The target was the RQC P-site tRNA stabilizing factor from Erysipelotrichaceae.

Target sequence: MRLDKYLKTARILKRREAAKELALQGRITVNGRRAKPGTEVETGDMLVLEFGNRRLTVRILDVKKQVSKAAAALLFEVVEETRIENRRTPGDEGDSGENS

Starting minibinder: SSEEEEEEAAFEALLREMSRVADRMERLAERFKREGVSEEEMERRLERGFRREFRRLARKYPAEFHPEIYLALRNMHEVMKFFQ

Backbone model:
């Protein structure tokens, strides 16, 4: 299944266009490789999404063409959610210990 | 079988309730965001609401509440928070 379709079907993203934009910005990897909107995904694949200052890692448990909202939550497993530091200078904004 | 159909229907009813919970939690998160609640305080309030809804559903559907249901609820909650 296309990555952008999967993200919408699994309800990880609300709109397919948002999934396409995120992938084109280089913010999605599939199994450690930068992915395109049309990248094929399957059961067992590891997806990493970056949005704002956050990173979400999910594992694909199942690939289905159409599911209800609640059933969509059964298509993946959240492996990790972390906060990414600001992309400017490490420890820059709002942190006095930036040289540490 | 008729037993299988009844179990499937009850499970689907639970899934519909979970969707309603997800909608309520999303509206709650949007409200906290508009009120300017800090990210840390918003996360604490959302977690409390999630646990309240989880316990309510577990009591209402004790036979249908398998471990995968908790994981699904947690997944919905984590994805909702990710985009806040």
């Amino acid at each position: 299944m296309r990555l952008d379709k999967y993200l919408k079907t699994a309800r990880i993203l609300k709109r397919r266009e948002a999934a396409k934009e995120l992938a084109l910005q280089g913010r999605i990897t599939v199994n450690g490789r930068r992915a395109k909107p049309g990248t094929e995904v399957e059961t067992g694949d590891m997806l990493v999404l970056e949005f704002g200052n956050r990173r979400l890692t999910v594992r694909i448990l199942d690939v289905k063409k159409q599911v209800s909202k609640a059933a969509a939550a059964l298509l993946f497993e959240v492996v990790e959610e972390t906060r990414i530091e600001n992309r400017r200078t490490p420890g820059d904004e709002g942190d006095s210990g930036e040289n540490s | 079988s008729s037993e299988e159909e009844e179990e499937e229907a009850a499970f689907e009813a639970l899934l519909r309730e979970m969707s309603r919970v997800a909608d309520r939690m999303e509206r709650l998160a949007e409200r906290f965001k508009r009120e300017g609640v800090s990210e840390e305080e918003m996360e604490r309030r959302l977690e409390r609401g999630f646990r309240r809804e989880f316990r309510r559903l577990a009591r209402k559907y004790p036979a249908e509440f398998h471990p995968e249901i908790y994981l699904a609820l947690r997944n919905m909650h984590e994805v909702m928070k990710f985009f806040q």

All structures and binding changes here were computational predictions, with no measurement to confirm them.

## Variant 1

S19W with E78K ranked better than the starting design and became the working design. The start had no reliable placement on the target. Now Trp19, on binder helix 1, lay against target Arg11, Lys69 and Ala70, while Lys78, on helix 3, met target Val78 and Glu81. Added aromatic surface and a positive charge near Glu81 may both have helped.

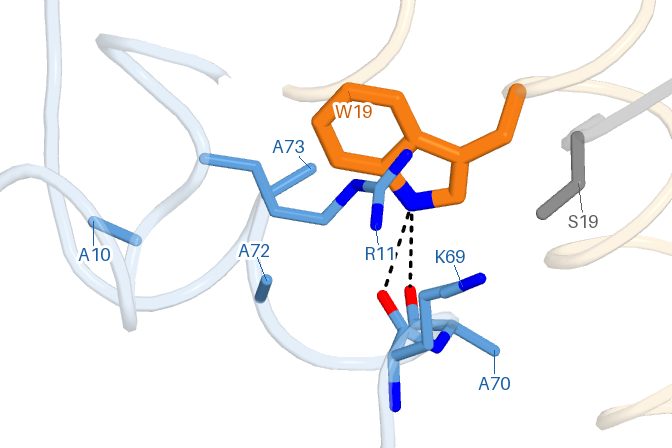
S19W beside target Arg11, Lys69 and Ala70, with the old side chain gray, the new one orange and target residues blue. Only one of the repeated predictions is pictured each time, with dashes for its possible hydrogen bonds; the text counts only contacts that most of the models share.

## Variant 2

The pair L15E and V79I was disfavored by the calculation and dropped. Binder Leu15 had touched target Ala70, and binder Val79 had nestled against target Ile12 and Phe76. The variant could not be placed reliably. Either a charge beside alanine or extra bulk at the hydrophobic patch could have been responsible.

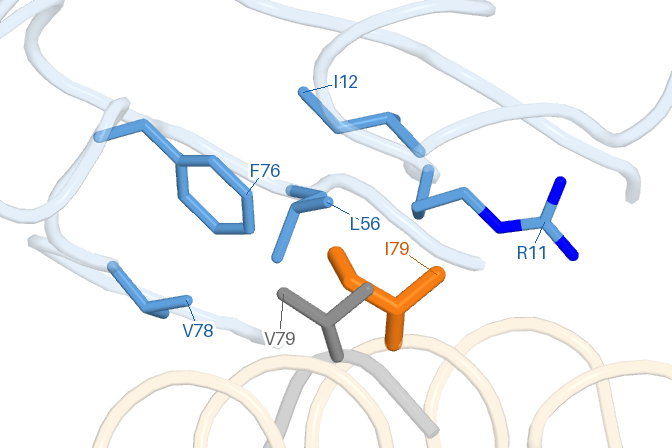
V79I near target Ile12 and Phe76.

## Variant 3

E12V and E26Q, both on helix 1, were together predicted to diminish binding and were not kept. Binder Glu12 had made no consistent contact, whereas Glu26 had formed a salt bridge with target Lys14. Losing that charge pair was a plausible cost, although the variant's position was too uncertain to tell.

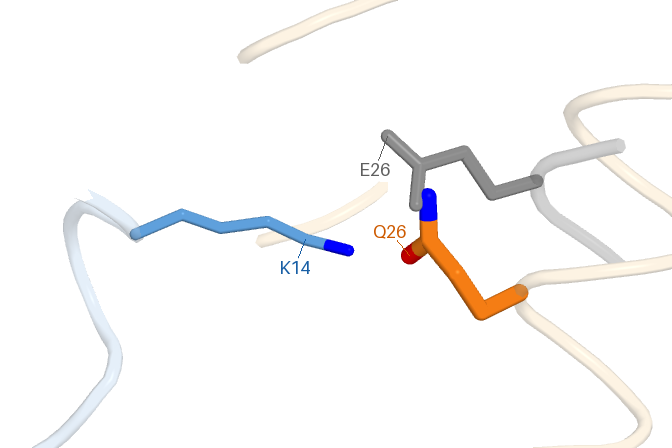
E26Q beside target Lys14.

## Variant 4

Combining E12N, A72V, F82Y and F83I ranked far worse, so the working design stood. On binder helix 3, Ala72 had touched target Ala73, Phe82 had covered a target strand surface including Leu49, Phe51 and Leu56, and Phe83 had met target Ile12, Leu13 and Phe51. Reshaping these nonpolar contacts all at once may explain why no dependable binding mode remained.

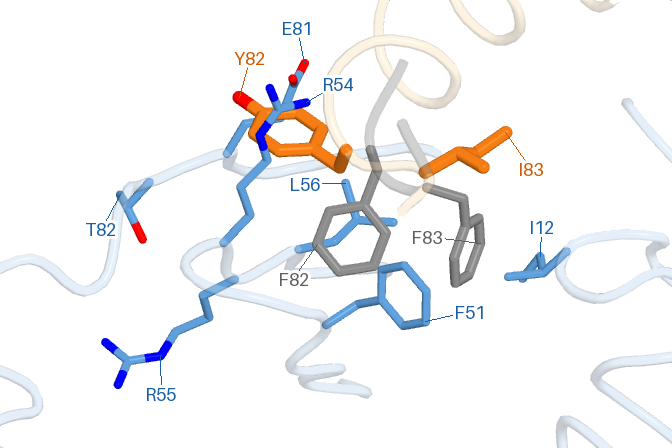
F82Y and F83I overlaid on the earlier design's pose, near target Ile12, Phe51 and Leu56.

## Variant 5

N75I plus F82K was strongly disfavored and set aside. Binder Asn75 had rested against target Phe76 and Val78, hydrogen bonding to the latter's backbone. An isoleucine side chain cannot make that bond, and lysine at 82 brought charge to a largely hydrophobic site. Either could have left the binder without a settled position.

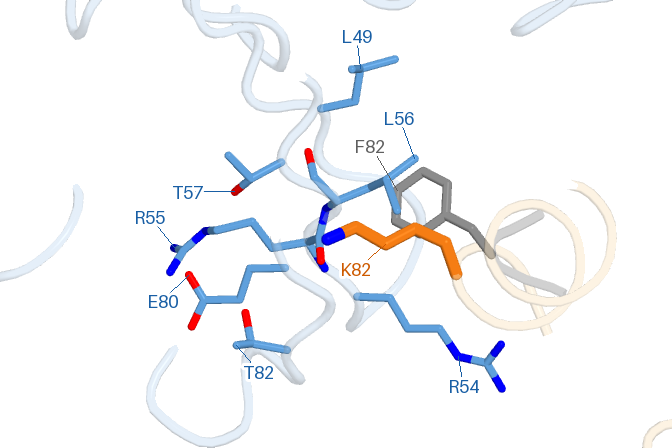
F82K superimposed on the earlier pose, with target Leu49, Arg54 and Leu56.

## Variant 6

E26K with F83L was predicted to diminish binding sharply and was discarded. The first edit reversed the charge that had paired with target Lys14, and the second removed the ring that had lain against target Ile12, Leu13 and Phe51. Repulsion and poorer packing were both plausible, but no trustworthy complex emerged to distinguish them.

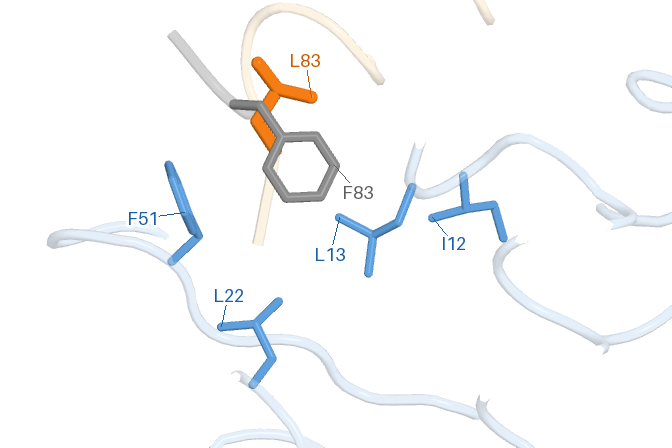
F83L laid onto the earlier pose, among target Ile12, Leu13 and Phe51.

## Variant 7

Together, E26V, E39K, F82M and F83L ranked far worse and were not retained. Binder Glu26 and, on helix 2, Glu39 had formed salt bridges with target Lys14 and Arg83, respectively. The edits removed both acids along with the neighboring rings at the end of helix 3. The variant had no clear placement, and no single edit could be blamed.

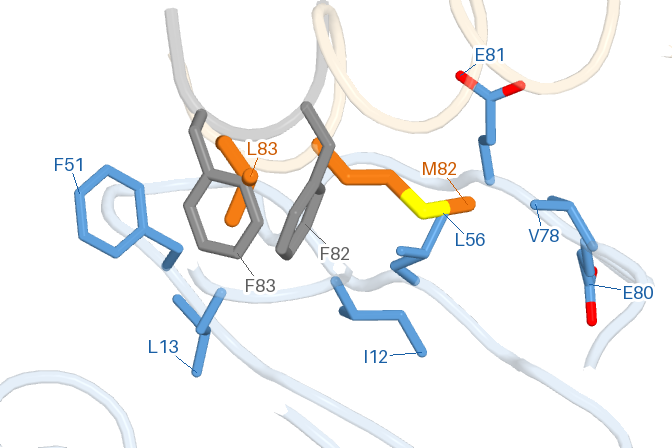
F82M and F83L on the earlier pose, facing target Ile12, Leu13, Phe51 and Leu56.

## Variant 8

A22L with F82V was predicted to boost binding greatly, and both entered the working design. Binder position 22 made no persistent contact before or after. Val82 touched target Arg54, Leu56 and Glu81, a smaller footprint than phenylalanine's. Elsewhere, binder Glu39 and Glu43 gained salt bridges to target Arg54, and binder Ala72 reached target Leu74. A compact side chain may have let helix 2 engage Arg54, which would fit the poor showing of variants with the longer tyrosine, lysine or methionine at 82. None of these edits was tested alone, however.

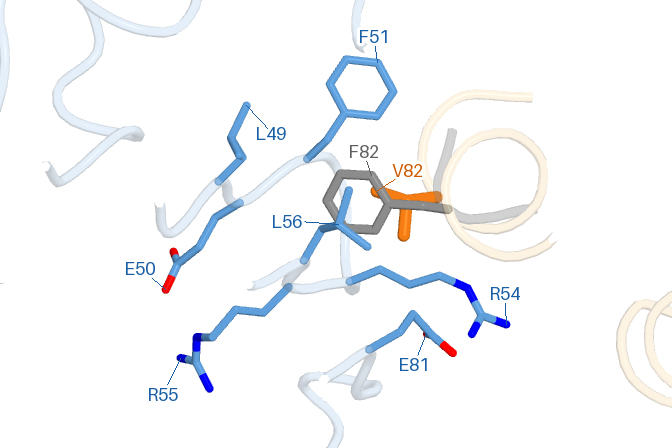
F82V with target Phe51, Arg54, Leu56 and Glu81.

## Variant 9

W19S and I69L were heavily disfavored as a pair, leaving the working design unchanged. Binder Trp19 had leaned on target Lys69, while Ser19 hydrogen bonded to the backbone of target Ala70. Binder Leu69 made a new contact with target Leu74, but binder Leu71 lost target Leu74 and Glu77, and binder Arg74 lost its hydrogen bond to the target Val78 backbone. Despite gains elsewhere, helix 3 may have been seated less well.

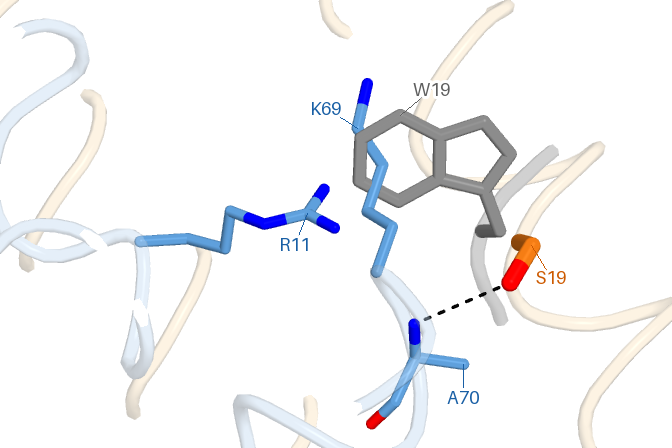
W19S near target Arg11, Lys69 and Ala70.

## Variant 10

Paired with K81I, W19S ranked far worse, and neither edit was adopted. Ser19 again bonded to the target Ala70 backbone. Binder Lys81 had lain against target Arg54, despite their like charges, and formed a salt bridge with target Glu81. Ile81 only grazed Arg54, and binder Leu71 slipped off target Leu74. The lost bridge and packing seemingly outweighed any relief from repulsion.

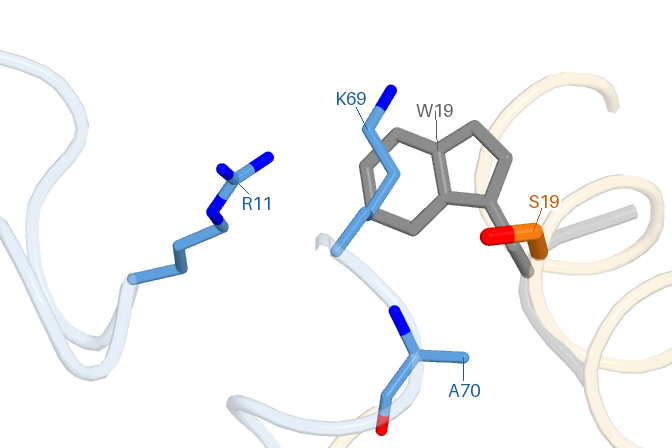
W19S alongside target Arg11, Lys69 and Ala70.

## Variant 11

The set L15S, W19D, E39H and L71Y was predicted to diminish binding severely and went no further. Binder Leu15 and Trp19 had covered target Lys69 through Ala71, Glu39 had bridged to target Arg54 and Arg83, and Leu71 had sat against target Leu74 and Glu77. With contacts altered on all three helices and no credible complex to inspect, the cause remained unresolved.

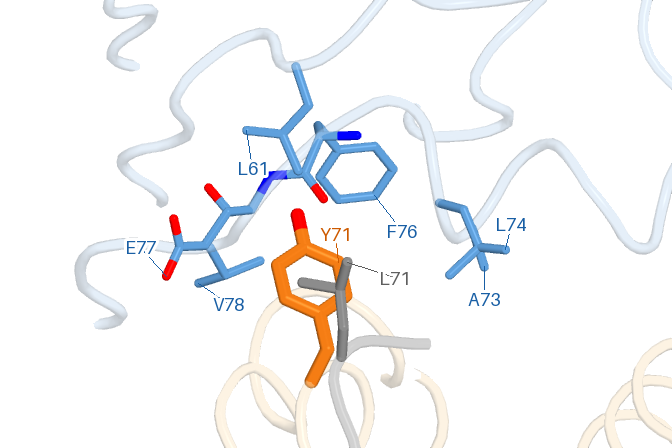
L71Y overlaid on the earlier pose, near target Leu74, Phe76 and Glu77.

## Variant 12

E39D with F83M was strongly disfavored by the calculation and left behind. Binder Asp39 kept the charge but lost the salt bridges to target Arg54 and Arg83, probably because it was too short. Met83 retained target Leu13 and Phe51 but gave up Ile12 and Leu49, and binder Val79 also parted from Ile12. Even conservative edits thus thinned both the charged and the hydrophobic contacts.

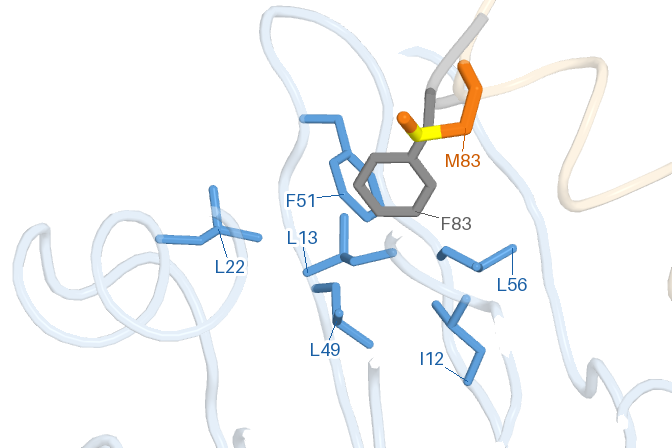
F83M among target Ile12, Leu13, Leu49 and Phe51.

## Variant 13

W19S together with R74H ranked better and became the working design. Ser19 again traded packing on target Lys69 for a hydrogen bond to the Ala70 backbone. Binder His74 kept arginine's bond to the target Val78 backbone, though not its packing. Binder Met18 gained contact with target Ala70, while Asp23 and Glu26 engaged target Lys69. Since serine was acceptable here, the losses in variants 9 and 10 more likely arose from I69L and K81I.

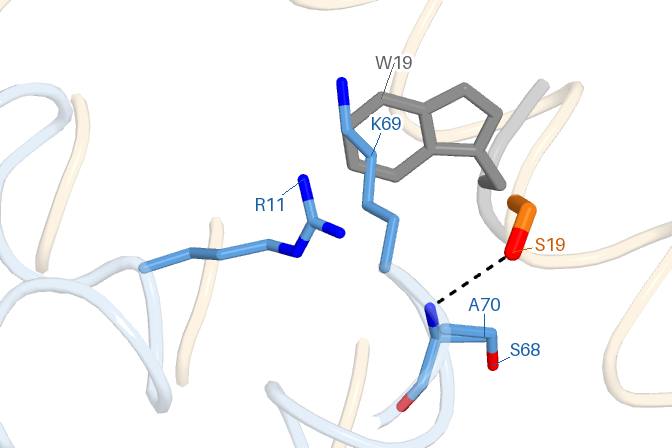
W19S with target Ser68, Lys69 and Ala70.

## Variant 14

For E39P with E43K, predicted binding diminished steeply, and the working design was retained. Both binder glutamates had formed salt bridges with target Arg54 and Arg83, and neither replacement held a contact. Binder Lys81 and Phe83 also lost target Arg54 and Ile12, respectively. The arginines appeared to need acidic partners, and proline may additionally have disturbed helix 2.

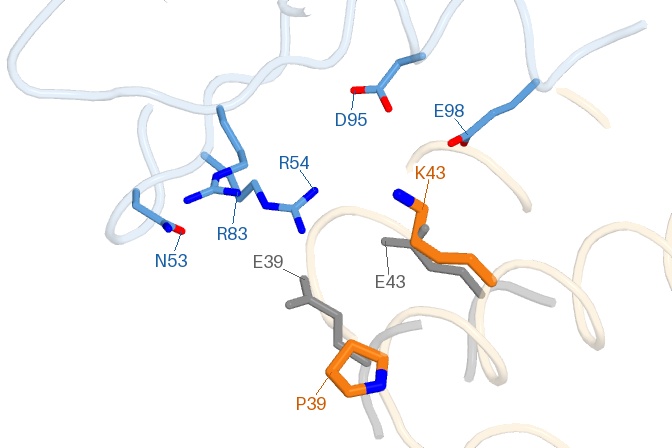
E43K and E39P opposite target Arg54 and Arg83.

## Variant 15

The combination of E7L, D23T, M42R and E43D was favored by the calculation and carried forward. Binder Thr23 hydrogen bonded to target Lys69 in place of a salt bridge, and Asp43 kept the bridge to target Arg54 but not Arg83. Binder positions 7 and 42 had no lasting contact before or after, while Glu30 gained a salt bridge with target Lys14. These mixed changes did not clearly explain the improvement.

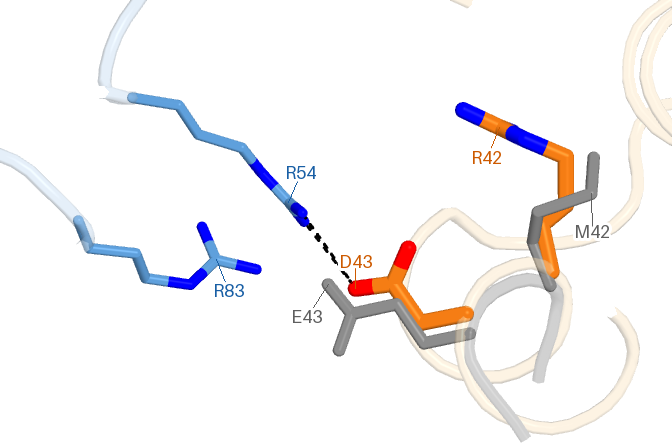
E43D and M42R with target Arg54 and Arg83.

## Variant 16

L15W with S19Q ranked far worse and was not adopted. Binder Trp15 kept leucine's contact with target Ala70 and added Leu74, while Gln19 lay against target Lys69 without serine's bond to the Ala70 backbone. Tryptophan had been tolerated at 19 without that bond, so neither its loss nor bulk at 19 was a sufficient explanation. Enlarging both neighbors may have crowded helix 1 against the target.

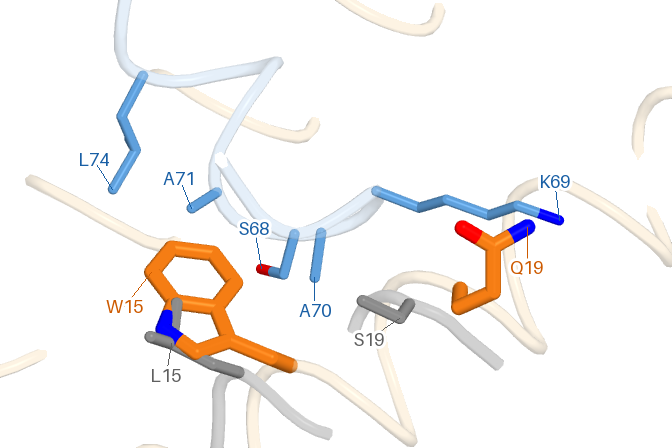
L15W and S19Q beside target Lys69, Ala70 and Leu74.

## What the predictions favored

The best design was variant 15, which ranked far better than the start and had a confidently modelled interface. It carried E7L, A22L, D23T, M42R, E43D, R74H, E78K and F82V, with position 19 back at serine.

Final sequence: SSEEEELEAAFEALLREMSRVLTRMERLAERFKREGVSEEERDRRLERGFRREFRRLARKYPAEFHPEIYLALHNMHKVMKVFQ

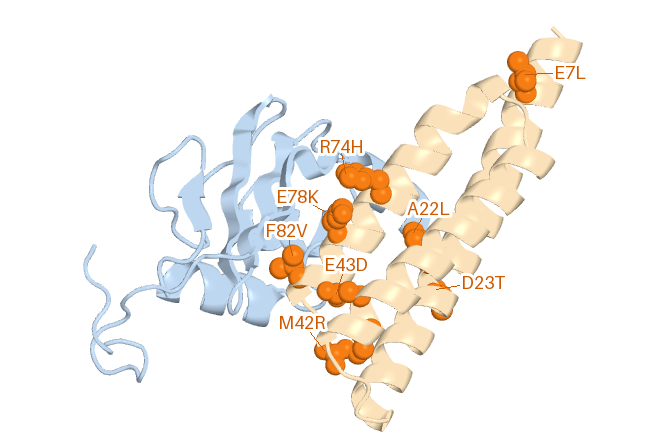
The final complex, with the target pale blue, the binder pale orange and side chains that differ from the start as orange spheres.

Binder helix 3 carried most of the interface. The predictions favored phenylalanine at 83 against target Ile12, Leu13, Leu49 and Phe51, compact valines at 79 and 82, and leucine at 71 against target Leu74. Around this hydrophobic core, they favored hydrogen bonding side chains at 74 and 75 for the target backbone at Val78, and lysines at 78 and 81 beside target Glu81.

The other helices complemented the target's positive charges. On helix 2, the preferred designs had glutamate at 39 and either acid at 43, facing the target's Arg54 and Arg83 patch. On helix 1, Glu26 and Glu30 paired with target Lys69 and Lys14, while Leu15, Met18 and Ser19 met target Ala70.

Because edits always came in groups, these preferences were inferences. The changes to avoid, as far as the predictions went, were removing or reversing the charges at binder positions 26, 39, 43 and 81, shortening Glu39, replacing Phe83, and putting charge into nonpolar contacts.